# Fitting a minibinder to a transglycosylase SLT domain

The surface this binder covers is mostly one helix near the end of the target chain, where positively charged side chains sit alongside exposed hydrophobic ones. The target is a transglycosylase SLT domain-containing protein from Enterobacteriaceae, and the binder is a 66-residue miniprotein that lays two helices against it.

Target sequence: MPAITPEIQTCVQAAAHRYNLPVKLILAVIKAEGGKNGLVKHNKNGSVDLGIMQINSIHLGTLKKFGISYNDILFRTCTNIEVGTWILRRQFSDVTDYRDSEQWWRAVGNYHSHTPRHNLAYQKKVWLHLSILQE

Starting binder: MTKKEKFLELVKELLKILLSLLEVIRKLVNEDGEMTEEEAEEEEAEYFALFLKAVTKKYKKFKKEQ

This is the structural model for those sequences.
């Protein structure tokens, strides 16, 4: 499991503020993904997951429009975390009641998969990491 | 509720989450064919390690507060 470095902590704090997400949630997602700068993980559908937050290559077209390159995502710590946090924030766009834990956690699971059973497994993985991070 | 009872309830909740996750992983292998047995064994080992880490952290906090 890659360690949370001071650099990662700093990047996460900035992304959490910008996208209005809890710092510990973003850290738990990073731990659940197990990514690191330079990591390319190949998916069955031909796409790849990139870097610290394992950002899927399906997003590269949109990111290019904002001046963010493949190498930026793969190697630049804060760029990866900011983009990953933006993607995570977007999963909450359909949540109608943030007090409904089922909706909230399904949104978290959608970072990984919209397929129900994969989503559910991811929710629980993130929950375990979150429980370790909390006192 | 006593601090001991609170700690034991936290451990029970963590165990419930672990067992639920293991069940989902087994369904991904056995019902969906979405995960190989080798992949499932690796995931299960990781989840057991995470569970143990979480319990250890809660136990250390419980002992510190005694």
């Amino acid at each position: 499991m890659p360690a949370i470095t001071p650099e990662i902590q700093t990047c996460v704090q900035a992304a959490a503020h910008r996208y209005n997400l809890p710092v510990k949630l973003i850290l738990a997602v990073i731990k659940a993904e197990g990514g690191k700068n330079g990591l390319v993980k190949h998916n069955k559908n031909g796409s790849v997951d990139l870097g610290i937050m394992q950002i899927n290559s399906i997003h590269l077209g949109t990111l290019k429009k904002f001046g963010i390159s493949y190498n930026d995502i793969l190697f630049r710590t804060c760029t990866n975390i900011e983009v990953g946090t933006w993607i995570l924030r977007r999963q909450f766009s359909d949540v109608t009641d943030y007090r409904d834990s089922e909706q909230w956690w399904r949104a978290v699971g959608n970072y990984h998969s919209h397929t129900p059973r994969h989503n559910l497994a991811y929710q629980k993985k993130v929950w375990l990491h979150l429980s370790i991070l909390q006192e | 509720m006593t601090k001991k009872e609170k700690f034991l309830e936290l451990v029970k909740e963590l165990l419930k989450i672990l067992l639920s996750l293991l069940e989902v992983i087994r369904k991904l292998v056995n019902e969906d064919g979405e995960m190989t047995e080798e992949e499932a064994e690796e995931e299960e080992a990781e989840y057991f390690a995470l569970f143990l880490k979480a319990v250890t952290k809660k136990y250390k906090k419980f002992k510190k507060e005694q």

All structures and binding outcomes here come from computation, and none has been measured.

At the start, the binder's first helix presents a hydrophobic stripe of Leu14, Ile17, Leu21, Val24 and Leu28, running from target Trp127 to Arg117. Binder Glu31 and Asp32 form salt bridges with that arginine, while the second helix reaches target Met1, Lys125, His129 and the chain's end. Each trial changes the parent sequence, meaning the best binder so far.

## 1. What happens with Leu50 to Glu and Lys64 to Arg?

Predicted affinity rises sharply, and both changes enter the parent sequence. On the second helix, Leu50 rests against target His129 and Ile132, whereas Glu50 meets Met1 and His129. Position 64 has no lasting contact with either side chain.

Elsewhere, binder Leu14, Leu21 and Tyr47 pick up target Ser131, Lys125 and Leu128 respectively, and binder Lys57 loses a hydrogen bond to the target backbone. Glutamate may suit the partly polar site better than leucine, but the two changes cannot be credited separately.

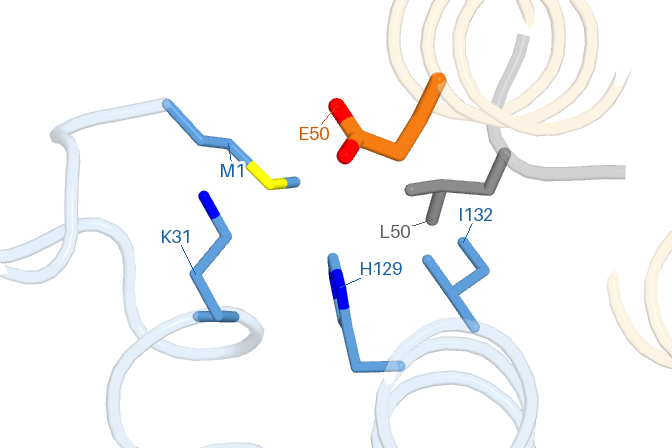
Leu50 to Glu, with the old side chain in gray, the new one in orange, and target Met1, Lys31, His129 and Ile132 in blue. The close-ups each come from a single predicted structure, whose polar contacts are dashed; a bond that most other predictions lack is treated as absent in the text.

## 2. How do Leu21 to Met and Glu46 to Pro fare?

Predicted affinity falls steeply. In the parent sequence, Leu21 nestles among target Ala121, Lys124 and Lys125, and Glu46 touches target Met1. The variant cannot be placed reliably, so its contacts are unknown. Proline lacks the backbone hydrogen that a helix needs and may distort the second helix, though the more flexible methionine could also contribute.

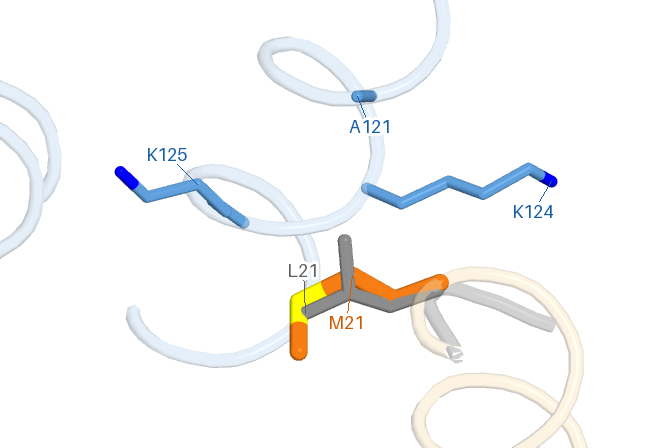
Leu21 to Met beside target Ala121, Lys124 and Lys125.

## 3. What comes of Ile17 to Thr with Glu34 to Asp?

The pair lowers predicted affinity. Thr17 still touches target Trp127 and Leu128, as isoleucine does. In the binder's loop, Asp34 keeps the contact with target His118 and adds a hydrogen bond to it. A smaller, more polar threonine plausibly covers the hydrophobic patch less well, although this trial does not isolate it.

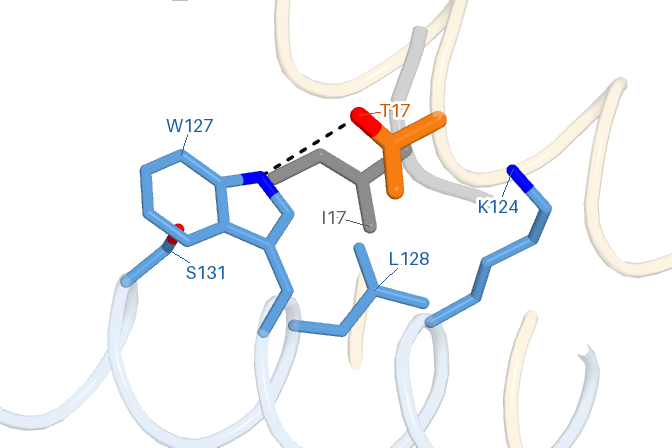
Ile17 to Thr with target Lys124, Trp127, Leu128 and Ser131.

## 4. What does Ser20 to Asp do?

Predicted affinity holds about level, and the parent sequence keeps serine. On the first helix, Ser20 hydrogen bonds to target Lys124. Aspartate stays against the lysine but loses that bond and forms no salt bridge. Opposite charges do not necessarily pair just because they are neighbors.

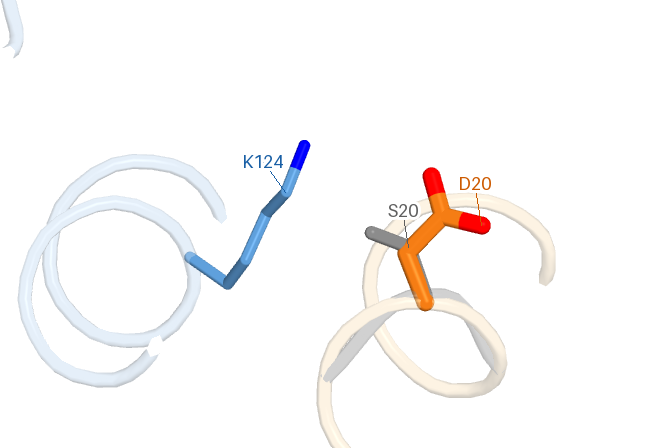
Ser20 to Asp next to target Lys124.

## 5. Where does Glu31 to Ile lead?

It leads to a large fall in predicted affinity. Glu31, near the end of the first helix, forms a salt bridge with target Arg117, which isoleucine cannot do. No dependable bound arrangement emerges for the variant, suggesting that the charge pair helps hold this end of the binder in place.

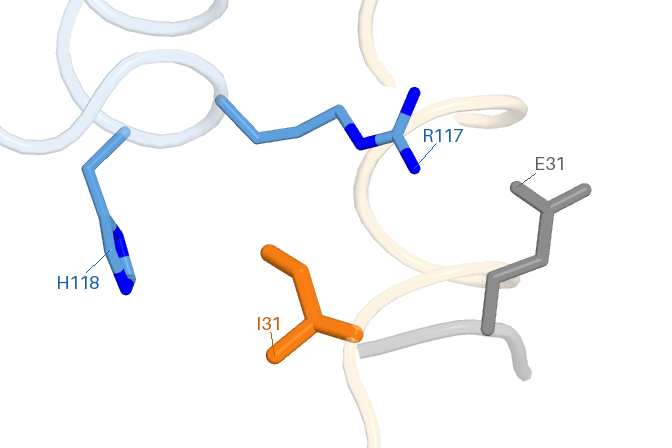
Glu31 to Ile near target Arg117 and His118, with the variant overlaid on the earlier design's pose.

## 6. What is the effect of Glu46 to Lys?

Predicted affinity falls sharply. Glu46 lies against target Met1, but with lysine the binder's placement becomes uncertain. In the starting design this glutamate also pairs with target Lys125, so a positive charge here may be repelled by its surroundings.

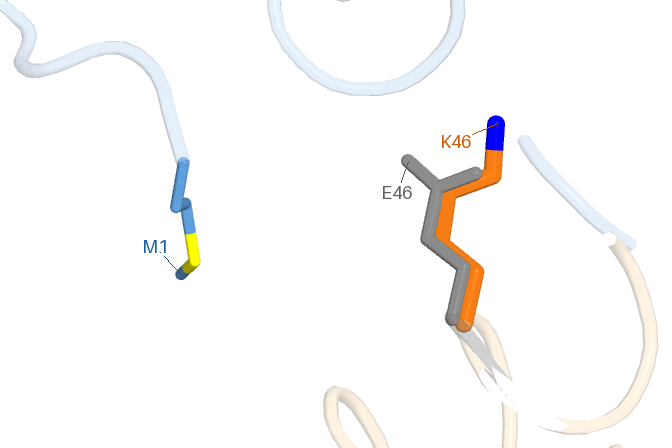
Glu46 to Lys beside target Met1.

## 7. What if Leu14 to Lys accompanies Glu46 to Lys?

Predicted affinity again falls far below that of the parent sequence. Leu14 touches target Ser131 and Ile132, while Lys14 keeps only Ile132 and adds a salt bridge to Glu135. Lys46 retains the contact with target Met1, but binder Lys58 loses its hydrogen bonds to the backbone of target Ile132 and Gln134.

The new salt bridge does not rescue the design. Since Glu46 to Lys is costly alone, the effect of Lys14 remains unclear.

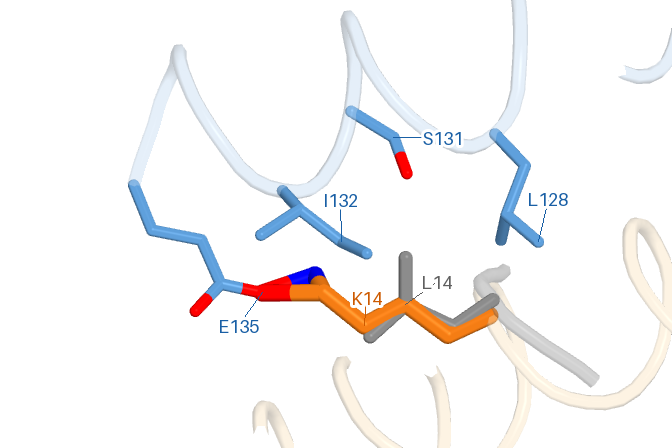
Leu14 to Lys with target Leu128, Ser131, Ile132 and Glu135.

## 8. How does the binder respond to Leu21 to Phe?

Its predicted affinity falls a long way. Phenylalanine meets the same target residues as leucine: Ala121, Lys124 and Lys125. Around it, however, binder Ile17 and Tyr47 gain contacts with target Lys124, Ile17 leaves target Leu128, and binder Leu14 leaves target Ser131. The ring may be too bulky for this central site, shifting its neighbors.

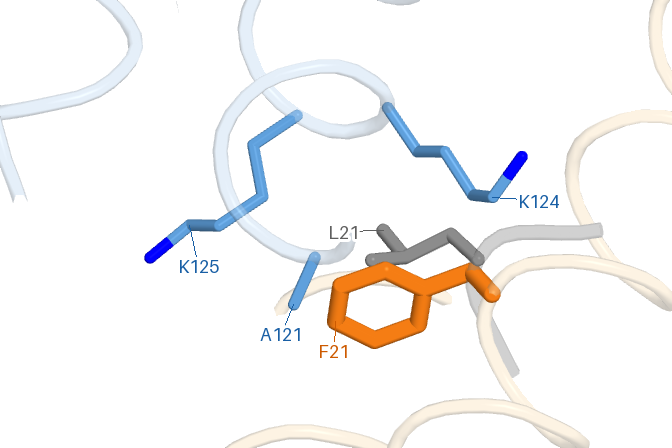
Leu21 to Phe among target Ala121, Lys124 and Lys125.

## 9. What follows from Leu14 to Tyr?

A steep fall in predicted affinity follows. Tyrosine keeps leucine's contacts with target Ser131 and Ile132 and adds a hydrogen bond to the Ser131 backbone. Meanwhile, binder Lys58 loses its bond to the backbone of target Ile132. Making room for the larger side chain may disturb how the second helix holds the target's tail.

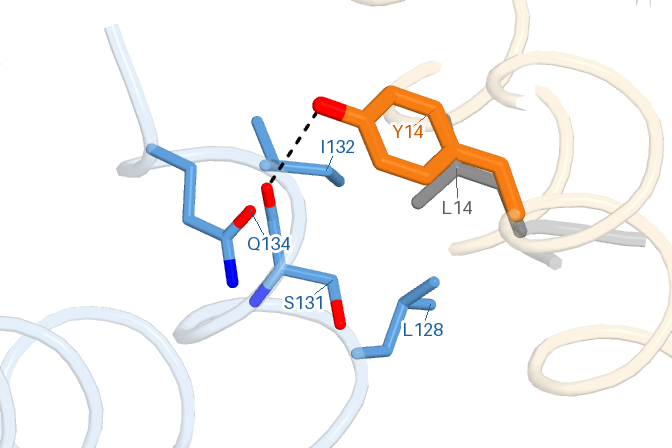
Leu14 to Tyr with target Leu128, Ser131, Ile132 and Gln134.

## 10. What does Lys57 to Ala do?

Predicted affinity rises, and Ala57 joins the parent sequence. Neither side chain makes a stable contact with the target. The only new feature is that binder Lys53 approaches target Lys31, a like charge, so the contacts do not explain the gain. Alanine may steady the second helix or ease charge crowding in this lysine-rich stretch.

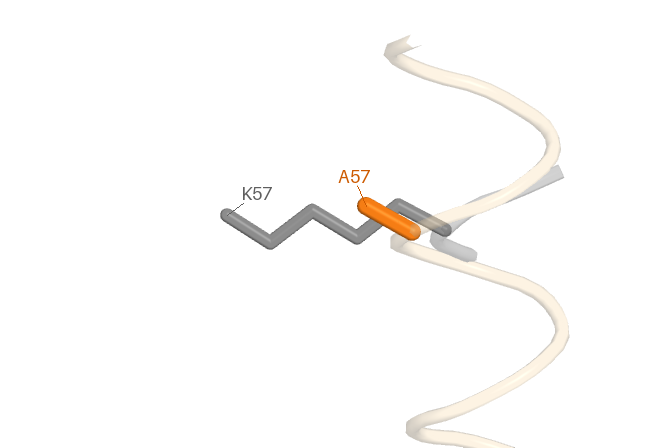
Lys57 to Ala, with no target residue near enough to be drawn.

## 11. How do Lys27 to Glu and Glu50 to Leu fare together?

Predicted affinity falls heavily. On the first helix, Lys27 lies against target Arg117, and Glu27 adds a salt bridge to that contact. Leu50 keeps target His129 but trades Met1 for Leu128 and Ile132.

Binder Lys58 gains a salt bridge to target Glu135, yet binder Leu14 loses target Leu128, Ser131 and Ile132. That lost packing may outweigh the new charge pairs.

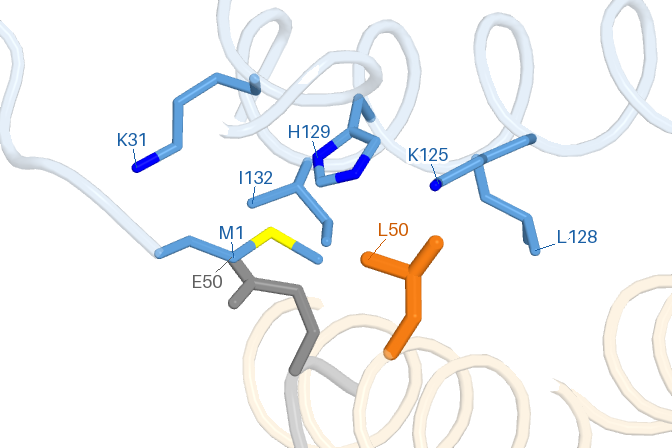
Glu50 to Leu with target Met1, Lys31, Lys125, Leu128, His129 and Ile132.

## 12. What happens with Lys58 to His?

There is a large fall in predicted affinity. From the second helix, Lys58 hydrogen bonds to the backbone of target Ile132 and Gln134, whereas the variant yields no trustworthy complex. Histidine is shorter and mostly uncharged, so it is probably a poor substitute for lysine's long reach to backbone oxygens.

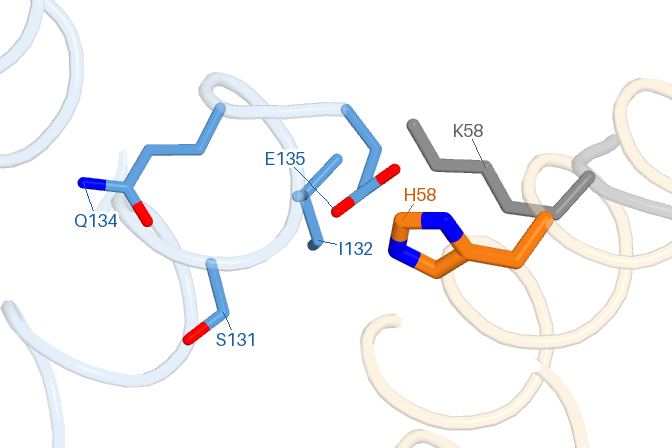
Lys58 to His near target Ser131, Ile132, Gln134 and Glu135.

## 13. What comes of Lys27 to Glu with Glu34 to Asp?

Predicted affinity is essentially unchanged, and neither change is kept. Glu27 gives up lysine's contact with target Arg117. Asp34 stays against target His118, adds a hydrogen bond to it and forms a salt bridge with Arg117. Binder Leu14, Leu21 and Val24 each lose some packing, so gains in the loop may balance losses along the helix.

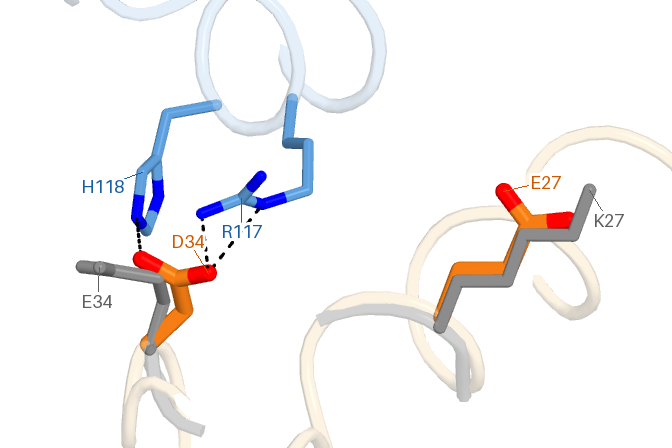
Glu34 to Asp and Lys27 to Glu beside target Arg117 and His118.

## 14. What about Ile17 to Thr with Lys27 to Glu?

This pairing sends predicted affinity sharply down. Thr17 retains target Trp127 and Leu128, and Glu27 adds a salt bridge with target Arg117. However, binder Leu14 leaves target Leu128, binder Val24 leaves Arg117, and binder Tyr47 loses a hydrogen bond to target His129. The fit appears to loosen on both helices, and either change could be responsible.

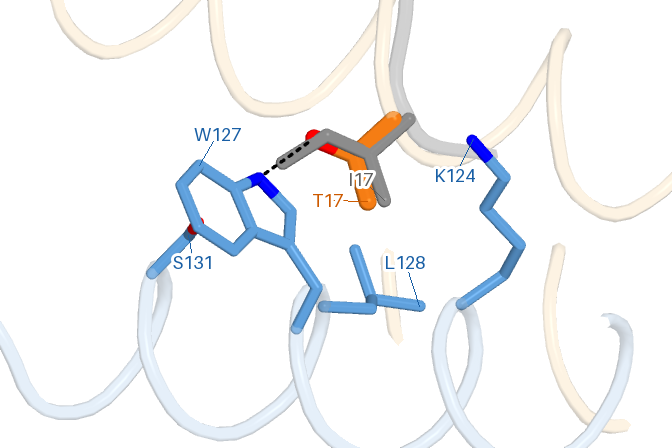
Ile17 to Thr against target Lys124, Trp127, Leu128 and Ser131.

## 15. Where do Ile17 to Thr and Leu28 to Ile lead?

Predicted affinity falls by a wide margin. Thr17 adds target Lys124 to its contacts with Trp127 and Leu128, and Ile28 touches target Arg117 and His118 just as leucine does. The backbone of binder Glu34 gains a hydrogen bond to target Lys44, but binder Leu14 loses target Leu128, Ser131 and Ile132.

Threonine favors helices less than isoleucine does, and isoleucine less than leucine, so the pair may unsettle the first helix.

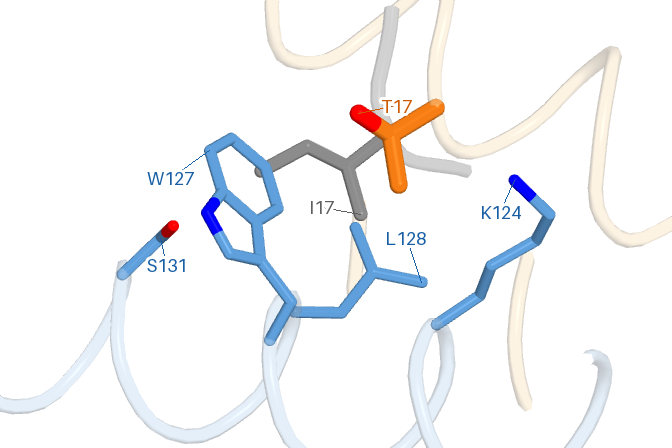
Ile17 to Thr, shown with target Lys124, Trp127, Leu128 and Ser131.

## 16. What is the effect of Ser20 to Glu with Glu50 to Leu?

Predicted affinity falls steeply. Glu20 replaces serine's hydrogen bond to target Lys124 with a salt bridge, and Leu50 keeps target His129 while swapping Met1 for Leu128. Binder Glu39 and Glu46 gain salt bridges to target Lys44 and Lys125 respectively.

As in trial 11, though, binder Leu14 loses target Leu128, Ser131 and Ile132. The repeat casts suspicion on Leu50, the shared change, although neither trial tests it alone.

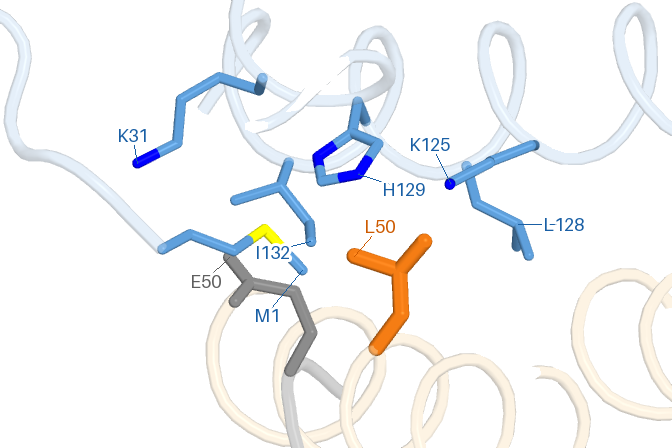
Glu50 to Leu among target Met1, Lys31, Lys125, Leu128, His129 and Ile132.

## 17. What does Lys27 to Glu do by itself?

Alone, it causes a large fall in predicted affinity. Lys27 rests against target Arg117, while Glu27 finds no consistent partner. Binder Glu31 gains packing against that arginine, but binder Val24 loses it, and binder Glu50 leaves target Met1.

Lysine's long carbon chain may matter more here than charge, since the variants in which Glu27 does form a salt bridge also fare poorly. Comparison with trial 13 suggests that Asp34 can offset the loss.

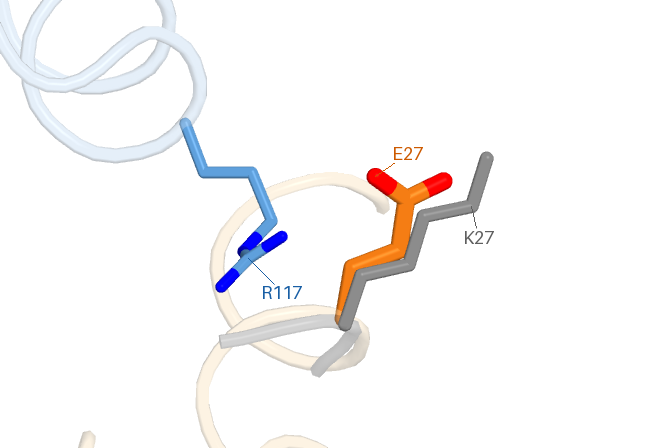
Lys27 to Glu next to target Arg117.

## The resulting design

The best design comes from trial 10 and carries Leu50 to Glu, Lys57 to Ala and Lys64 to Arg. Its predicted affinity is far above that of the starting binder, and its interface is modelled with confidence.

Final binder: MTKKEKFLELVKELLKILLSLLEVIRKLVNEDGEMTEEEAEEEEAEYFAEFLKAVTAKYKKFKREQ

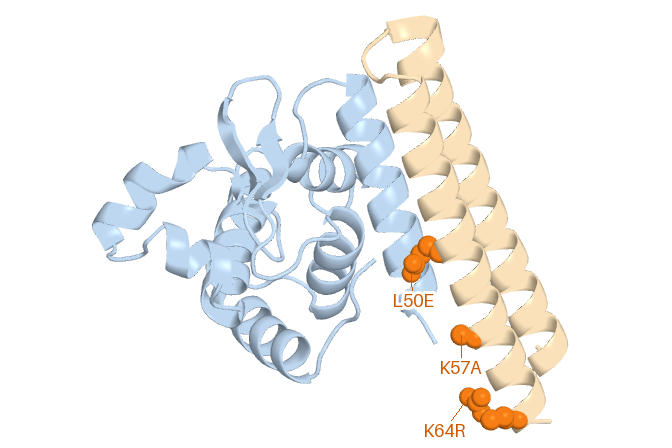
The whole final complex, with the target in pale blue, the binder in pale orange and the side chains that differ from the start as orange spheres.

## What this target wants from a binder

The predictions favor an aliphatic stripe on the binder's first helix: Leu14, Ile17, Leu21, Val24 and Leu28, covering the target from Arg117 to Ile132. Polar anchors hold either end, with binder Glu31 and Asp32 pairing with target Arg117, and binder Lys58 reaching the backbone of the target's tail. Lysine is preferred at binder position 27, while position 20 accepts serine or aspartate.

On the second helix, the favored design places acidic Glu43, Glu46 and Glu50, along with aromatic Tyr47, across target Met1, Lys125 and His129. Alanine suits binder position 57, which makes no direct contact.

In the binder, the predictions argue against aromatic rings at 14 and 21, isoleucine at 31, lysine at 46, histidine at 58, and glutamate at 27 without Asp34. Thr17, Pro46 and a return to Leu50 also look unfavorable, though each is tried only alongside another change. Across these trials, an added salt bridge or hydrogen bond does not raise predicted affinity when the hydrophobic stripe loses contact.